Client: The target is a HIT family protein from Candidatus Parcubacteria bacterium: MNQNDNNKETHDQDNIEANCLFCKVLRSETPSTKVYEDDETLAFLNIFPHTRGHMLIIPKNHHENIYSTPVETWCRMNITAQKITIAMKNALSADGVNLLMNNESSAGQVIFHTHIHIIPRYNDFTEEKYTYAENETDELAKELKEVL

The starting nanobody, numbered sequentially along its chain, is: QVQLQESGGGLVQAGGSLTLSCAVSGLTFSNVDVGWFRQAPGKEREFVAAISWLFGITYYTDSVKGRFTISRDNAKNTVFLQMNSLKPEDTAVYYCAAAYSELGTEEALRGPNAYWGQGTQVTVSS

The predicted pose of the binder on its target:
Amino acid sequence: MNQNDNNKETHDQDNIEANCLFCKVLRSETPSTKVYEDDETLAFLNIFPHTRGHMLIIPKNHHENIYSTPVETWCRMNITAQKITIAMKNALSADGVNLLMNNESSAGQVIFHTHIHIIPRYNDFTEEKYTYAENETDELAKELKEVL
Amino acid sequence: QVQLQESGGGLVQAGGSLTLSCAVSGLTFSNVDVGWFRQAPGKEREFVAAISWLFGITYYTDSVKGRFTISRDNAKNTVFLQMNSLKPEDTAVYYCAAAYSELGTEEALRGPNAYWGQGTQVTVSS
């Protein structure tokens, strides 16, 4: 009786994970610049950053957003977020840092894999898109790893 | 019901100025990126400018940089495109677009989940 339900749930989950951009990052099927990783979380650079150093923190297990994220996973993500935030001040001289999470489309969620944005801010403010130079992400990751 | 209503188009001399407006309803405006695309006859629609909901970061295609300014007023749920020093090649139908965006503003606005207005004609005479 429950075998068909389990097979359908497994098949639906496999399709979700196969099409999920962040699951592809975790499987190394999409290029990424990883900065911090432990047994439950990954932090990597956003390739379309708001500011230099804009990072994403994701759980290694796929959950849609905060409503479906186990509390222990949520706690581990926040431990990682604090480490990353401190590293931004120490390595990037950020003058401030935003922590932001969007849950559901009405709140701006577009990628349905739980994630926290960590966005450094700098007092020499610019209103223009930041674009990384060639090799800049590798050097940035090296700088951040030195203080993590 | 999501609606994007453009206004402010018209006929203008080369070198002149025009302000386009886009009123957005049916969305959580403070959480959407909004932008402008344009389509000249016989050409593909091209990105012009956008402004992010997060921090108000502005984006411009190279041909309009320094001449066009995008801004938003969250109290009025409206985005403005101030177009100065207009050239005949700016002649096009201008479309407002809105999208919830997390990773890339222009990418989200080009994506399948973007909302679009009906367009407003801008004609720049030489």

Consultant: Every structure and outcome here is computed, not measured in an assay.

Client: What does Tyr59Leu + Ser101Ile + Leu103Lys do to the nanobody in the first round?

Consultant: Predicted binding is much weaker. Originally, binder Tyr59 in CDR2 lies against target Lys129, while in CDR3 Ser101 grazes target Gly108 and Val110, and Leu103 nestles among target Phe22, Leu56 and Ile111. The variant cannot be placed reliably. A charged lysine in that greasy patch is a plausible culprit, but the mutations are not separated.

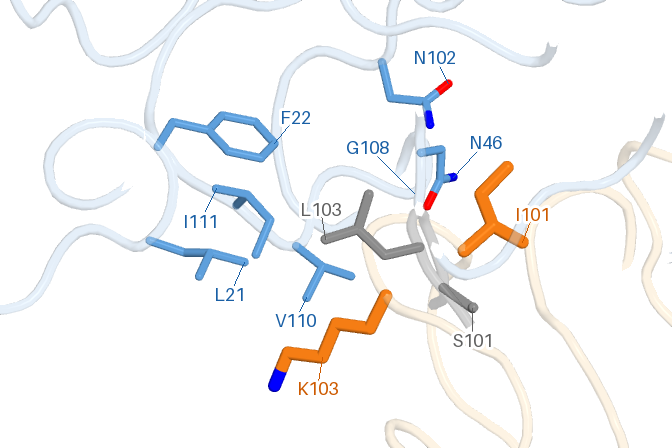
Leu103Lys and Ser101Ile are overlaid on the earlier pose near target Phe22, Val110 and Ile111, with old side chains gray, new ones orange and target residues blue. Only one of the repeated predictions is pictured each time, with dashes for its possible hydrogen bonds; the text follows the consensus of the predictions, so the two can differ.

Client: How about Ser52Gly + Phe55Leu + Tyr100Lys?

Consultant: That is a predicted loss. Binder Phe55 in CDR2 rests on target Asn98, Ile119 and Arg121, whereas Ser52 only brushes target His50, and Tyr100 target Ser105 and Val110. No dependable binding geometry emerges afterward. Losing aromatic surface or loosening the loop with glycine could each contribute.

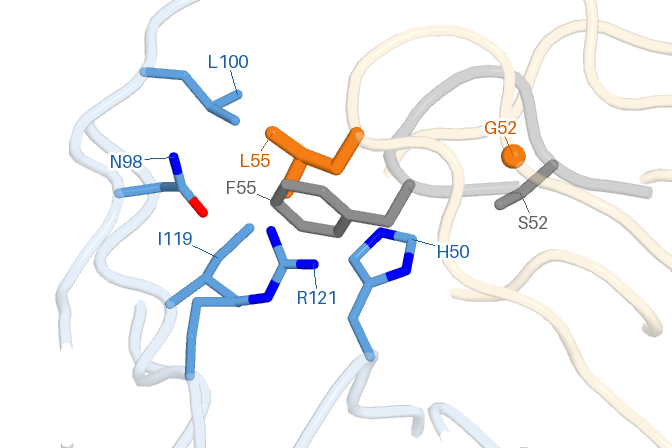
Phe55Leu and Ser52Gly appear with target His50, Asn98, Ile119 and Arg121.

Client: And Glu102Asp, in CDR3?

Consultant: The calculation disfavors it. Binder Glu102 hydrogen-bonds to target Asn102 and His115 and to the backbone of Val110 and Ile111. Aspartate keeps the charge but is one carbon shorter, so it may struggle to reach those partners in this parent sequence. Its own placement is uncertain.

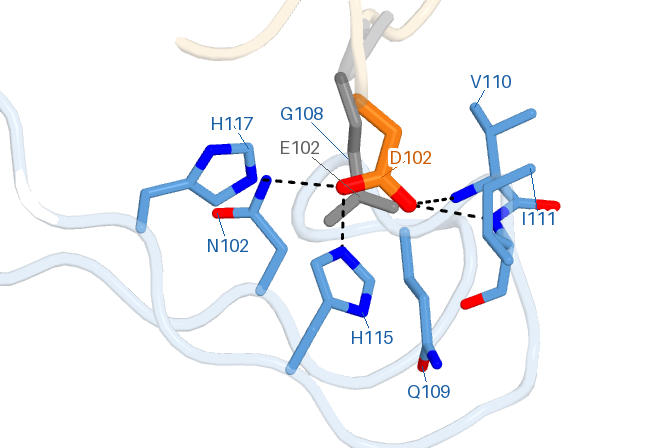
Glu102Asp is shown among target Asn102, Val110, Ile111 and His115.

Client: What comes of Thr28Asp, in CDR1?

Consultant: It is expected to hurt. Binder Thr28 merely skims target Ser106, and the variant has no trustworthy pose. So faint a contact does not explain the loss.

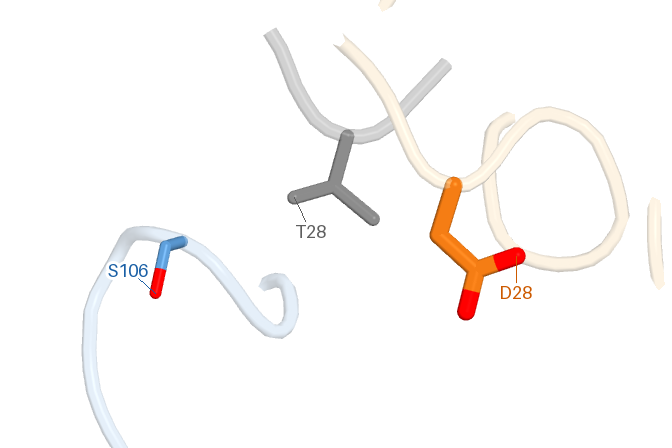
Thr28Asp is drawn beside target Ser106.

Client: What about Tyr100Phe?

Consultant: Predicted binding is weaker. Binder Tyr100 in CDR3 makes only glancing contact with target Ser105 and Val110, yet removing its hydroxyl leaves the docking uncertain. That polar group may matter, though the contacts do not show how.

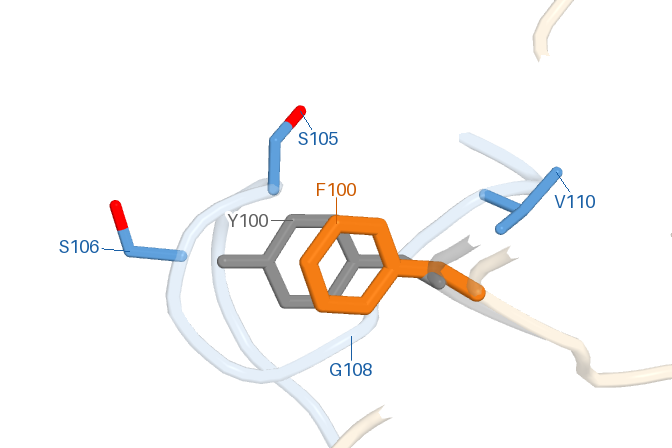
Tyr100Phe appears near target Ser105, Ser106 and Val110.

Client: How does Phe55Thr fare?

Consultant: It brings a large predicted loss, so the starting design remains the parent sequence. There is no reliable pose to inspect, but a small, branched threonine probably cannot cover the surface that the binder's ring spans across target Asn98, Ile119 and Arg121.

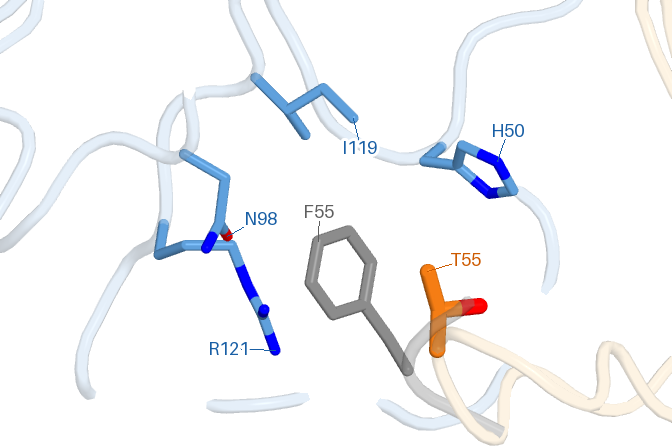
Phe55Thr is overlaid on the earlier pose beside target Asn98, Ile119 and Arg121.

Client: What happens with Thr58Arg, also in CDR2?

Consultant: Predicted binding is stronger, and Arg58 enters the parent sequence. The backbone-to-backbone hydrogen bond with target Glu127 survives, threonine's additional bond to that backbone goes, and binder Phe55 gains contact with target Phe125. A positive side chain beside an acidic stretch may help, as may the fuller packing of the ring.

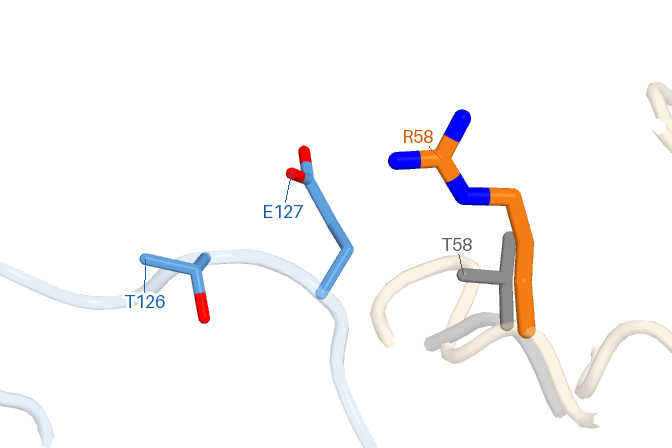
Thr58Arg is shown with target Thr126 and Glu127.

Client: And Tyr59Glu, next door?

Consultant: The prediction is essentially unchanged, so Tyr59 stays. Glutamate keeps the contact with target Lys129 and adds a salt bridge to it, while binder Tyr100 loses its packing against target Ser106. The new charge pair may only just repay the cost of shedding water and giving up the ring.

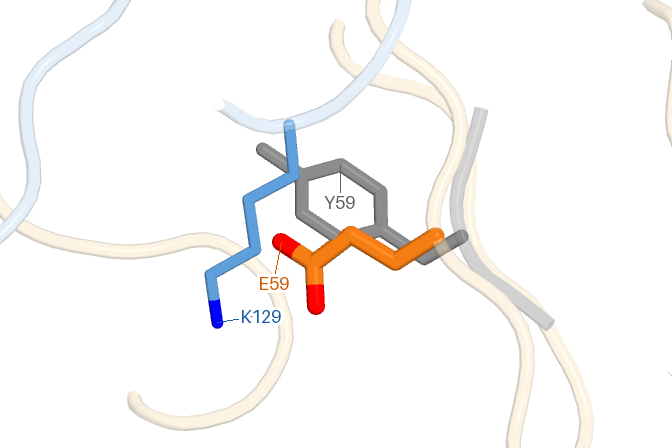
Tyr59Glu is drawn next to target Lys129.

Client: What does the round with Leu103Tyr show?

Consultant: This mutation is disfavored by the calculation. In the current parent sequence, binder Leu103 leans on target Ile111; tyrosine keeps that contact and also reaches target Phe48. Extra contact is no guarantee of a gain, and the bulkier, more polar side chain may suit this hydrophobic spot less well.

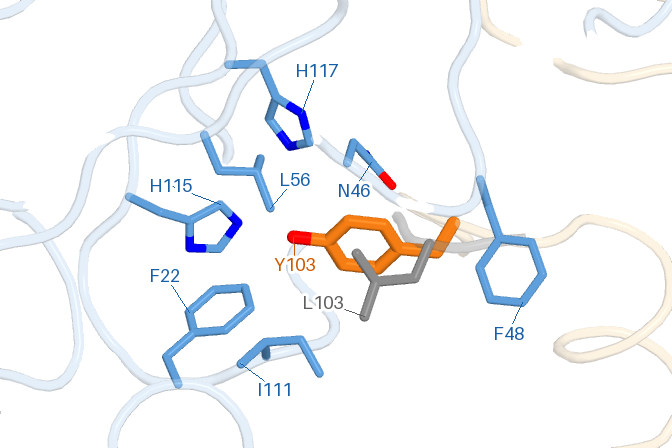
Leu103Tyr appears among target Phe22, Phe48 and Ile111.

Client: How about Glu107Ala, further along CDR3?

Consultant: Expect it to hurt. Binder Glu107 lies against target Phe48, whereas alanine holds no lasting contact with the target. Either the lost reach or the lost negative charge could be responsible.

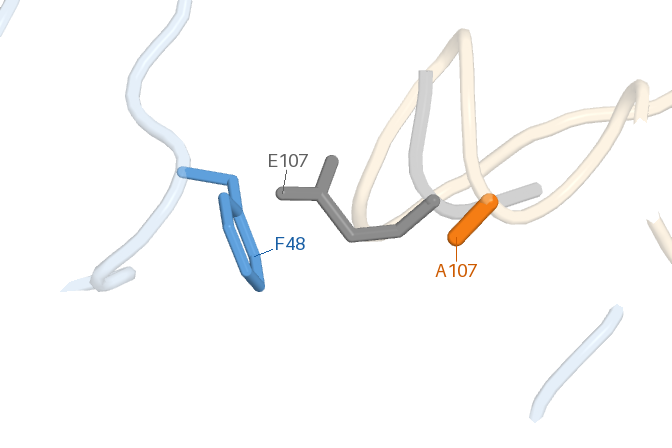
Glu107Ala is shown beside target Phe48.

Client: Back in CDR1, what does Asn31Arg do?

Consultant: It gives a predicted gain and joins Arg58 in the parent sequence. Binder Asn31 hydrogen-bonds to the backbone of target Ser106 and sits against Ala107, while arginine only brushes target Asn102 and Ala107. Binder Tyr100 also loses its packing on target Ser106. These thinner contacts do not account for the gain.

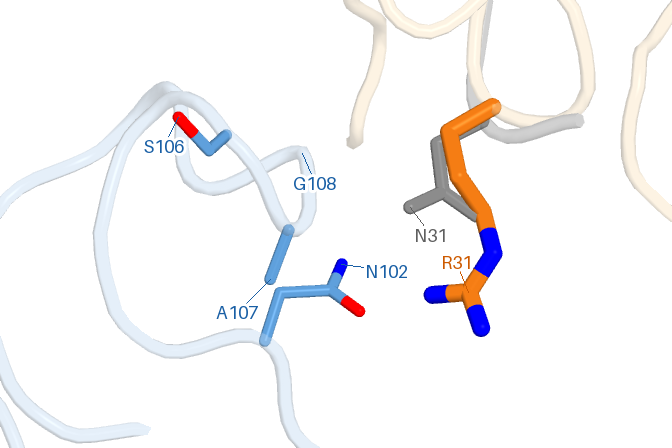
Asn31Arg is drawn with target Asn102, Ser106 and Ala107.

Client: What about Val34Thr + Gly56Asn + Glu102Asp?

Consultant: The calculation favors the combination, and all three are carried forward. Binder position 34 in CDR1 has no persistent target contact before or after, and position 56 in CDR2 just grazes target Glu127 either way. Binder Asp102 keeps the hydrogen bonds to the backbone of target Val110 and Ile111 and to His115, gives up the one to target Asn102, and gains bonds to His117.

That network may suit the shorter acid, but Glu102Asp alone is a predicted loss in the starting design. Its effect may depend on the accompanying mutations or the two arginines now present, so no single change earns the credit.

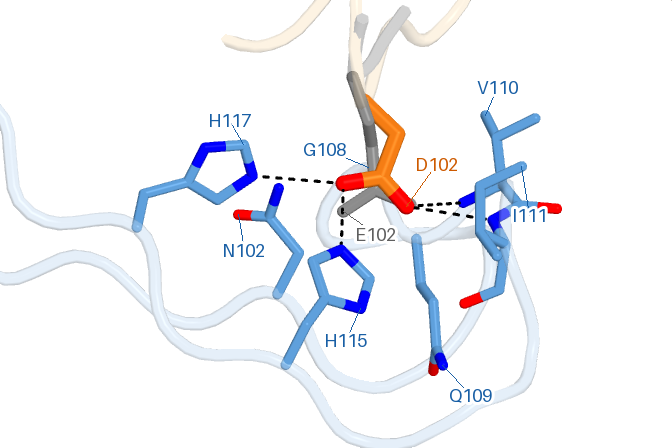
Glu102Asp appears with target Val110, Ile111, His115 and His117.

Client: How does Leu54Lys fare?

Consultant: Predicted binding is far weaker. Binder Leu54 in CDR2 now touches target His50, Leu100 and Ile119 only lightly, but the lysine variant finds no convincing placement. These largely nonpolar surroundings probably offer a charge little compensation for leaving water.

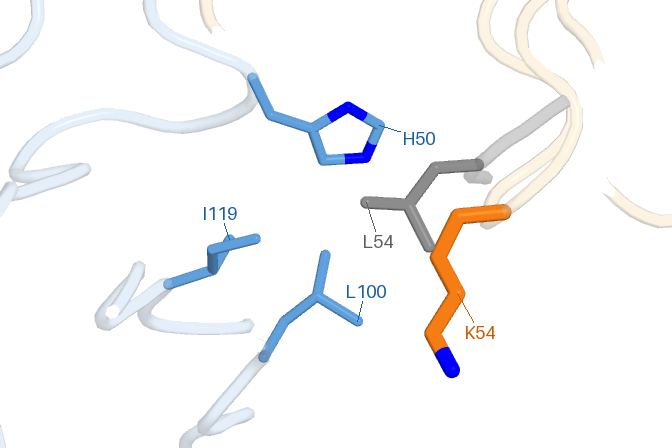
Leu54Lys is shown near target His50, Leu100 and Ile119.

Client: And Phe55Asn?

Consultant: It is strongly disfavored by the calculation. Binder Phe55 fits against target His50, Asn98, Ile119, Arg121 and Phe125, of which asparagine retains only Arg121. Binder Leu54 settles against target His50 without making up the difference. As with threonine, a small polar group seems a poor substitute for the ring.

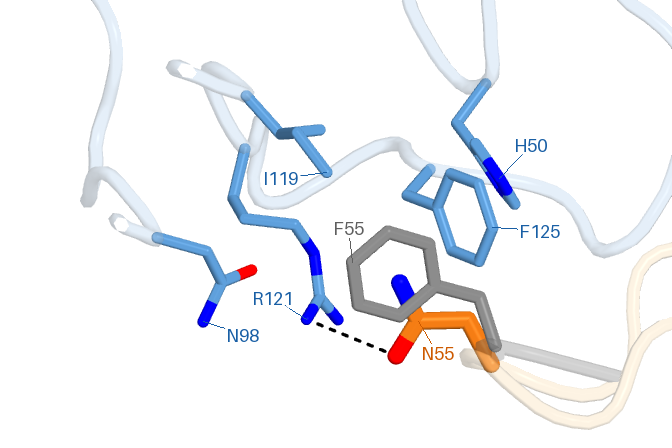
Phe55Asn is drawn among target His50, Asn98, Ile119, Arg121 and Phe125.

Client: What comes of Phe55Leu + Ile57Val + Thr105Lys?

Consultant: The predicted loss is large. In the parent sequence, binder Ile57 meets target His50, Phe125 and Glu128, sharing a surface with Phe55, and Thr105 in CDR3 skims that same histidine. The variant's pose is unresolved. Trimming both hydrophobic side chains may leave a gap, although the new lysine could also be at fault.

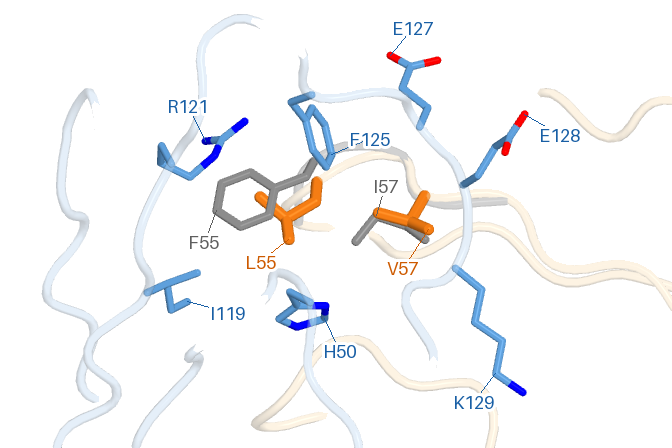
Phe55Leu and Ile57Val are overlaid on the earlier pose near target His50, Ile119, Phe125 and Glu128.

Client: What does Glu107Arg do?

Consultant: It is expected to hurt badly. Arginine rests on target Phe48 as glutamate does, so that contact does not explain the drop. Taken with the alanine result, this suggests that the binder's negative charge here matters.

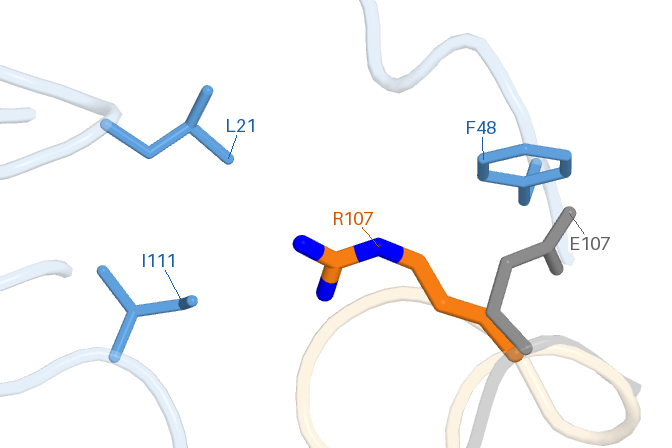
Glu107Arg appears with target Leu21, Phe48 and Ile111.

Client: Which design comes out best overall?

Consultant: The one carrying Asn31Arg + Val34Thr + Gly56Asn + Thr58Arg + Glu102Asp. Its predicted binding is much stronger than at the start, though confidence in the modelled interface is only moderate. Its sequence is: QVQLQESGGGLVQAGGSLTLSCAVSGLTFSRVDTGWFRQAPGKEREFVAAISWLFNIRYYTDSVKGRFTISRDNAKNTVFLQMNSLKPEDTAVYYCAAAYSDLGTEEALRGPNAYWGQGTQVTVSS

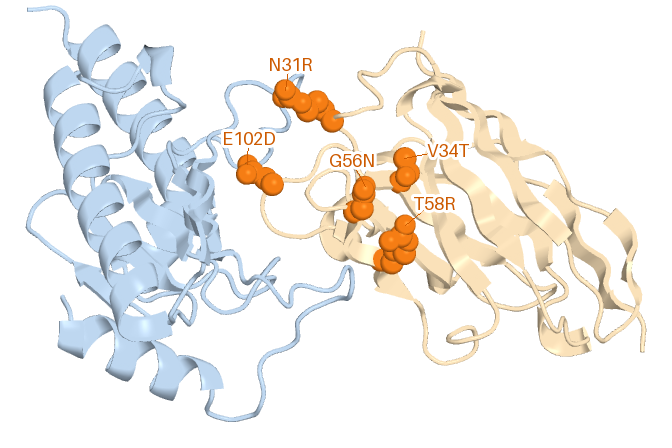
The whole final complex shows the target in pale blue and the binder in pale orange, with side chains that differ from the start as orange spheres.

Client: So what does this target want from a binder?

Consultant: The predictions favor an interface carried by CDR2 and CDR3. In CDR2, they favor aromatic Phe55 against the target surface around Ile119, Arg121 and Phe125, flanked by nonpolar Leu54 and probably Ile57. Binder Arg58 pairs with the backbone of target Glu127 and, in the final model, forms a salt bridge with it. Position 59 accepts tyrosine or glutamate against target Lys129.

In CDR3, they favor keeping Tyr100, leucine at 103 against target Phe22 and Ile111, and glutamate at 107 beside target Phe48. An acid at 102 bonds to target His115 and the backbone of Val110 and Ile111, with aspartate favored only in the later combination. In CDR1, Arg31 is preferred for reasons the contacts leave open.

The predictions argue against small polar residues at 55, lysine at 54 and possibly 103, aspartate at 28, phenylalanine at 100, tyrosine at 103, and alanine or especially arginine at 107.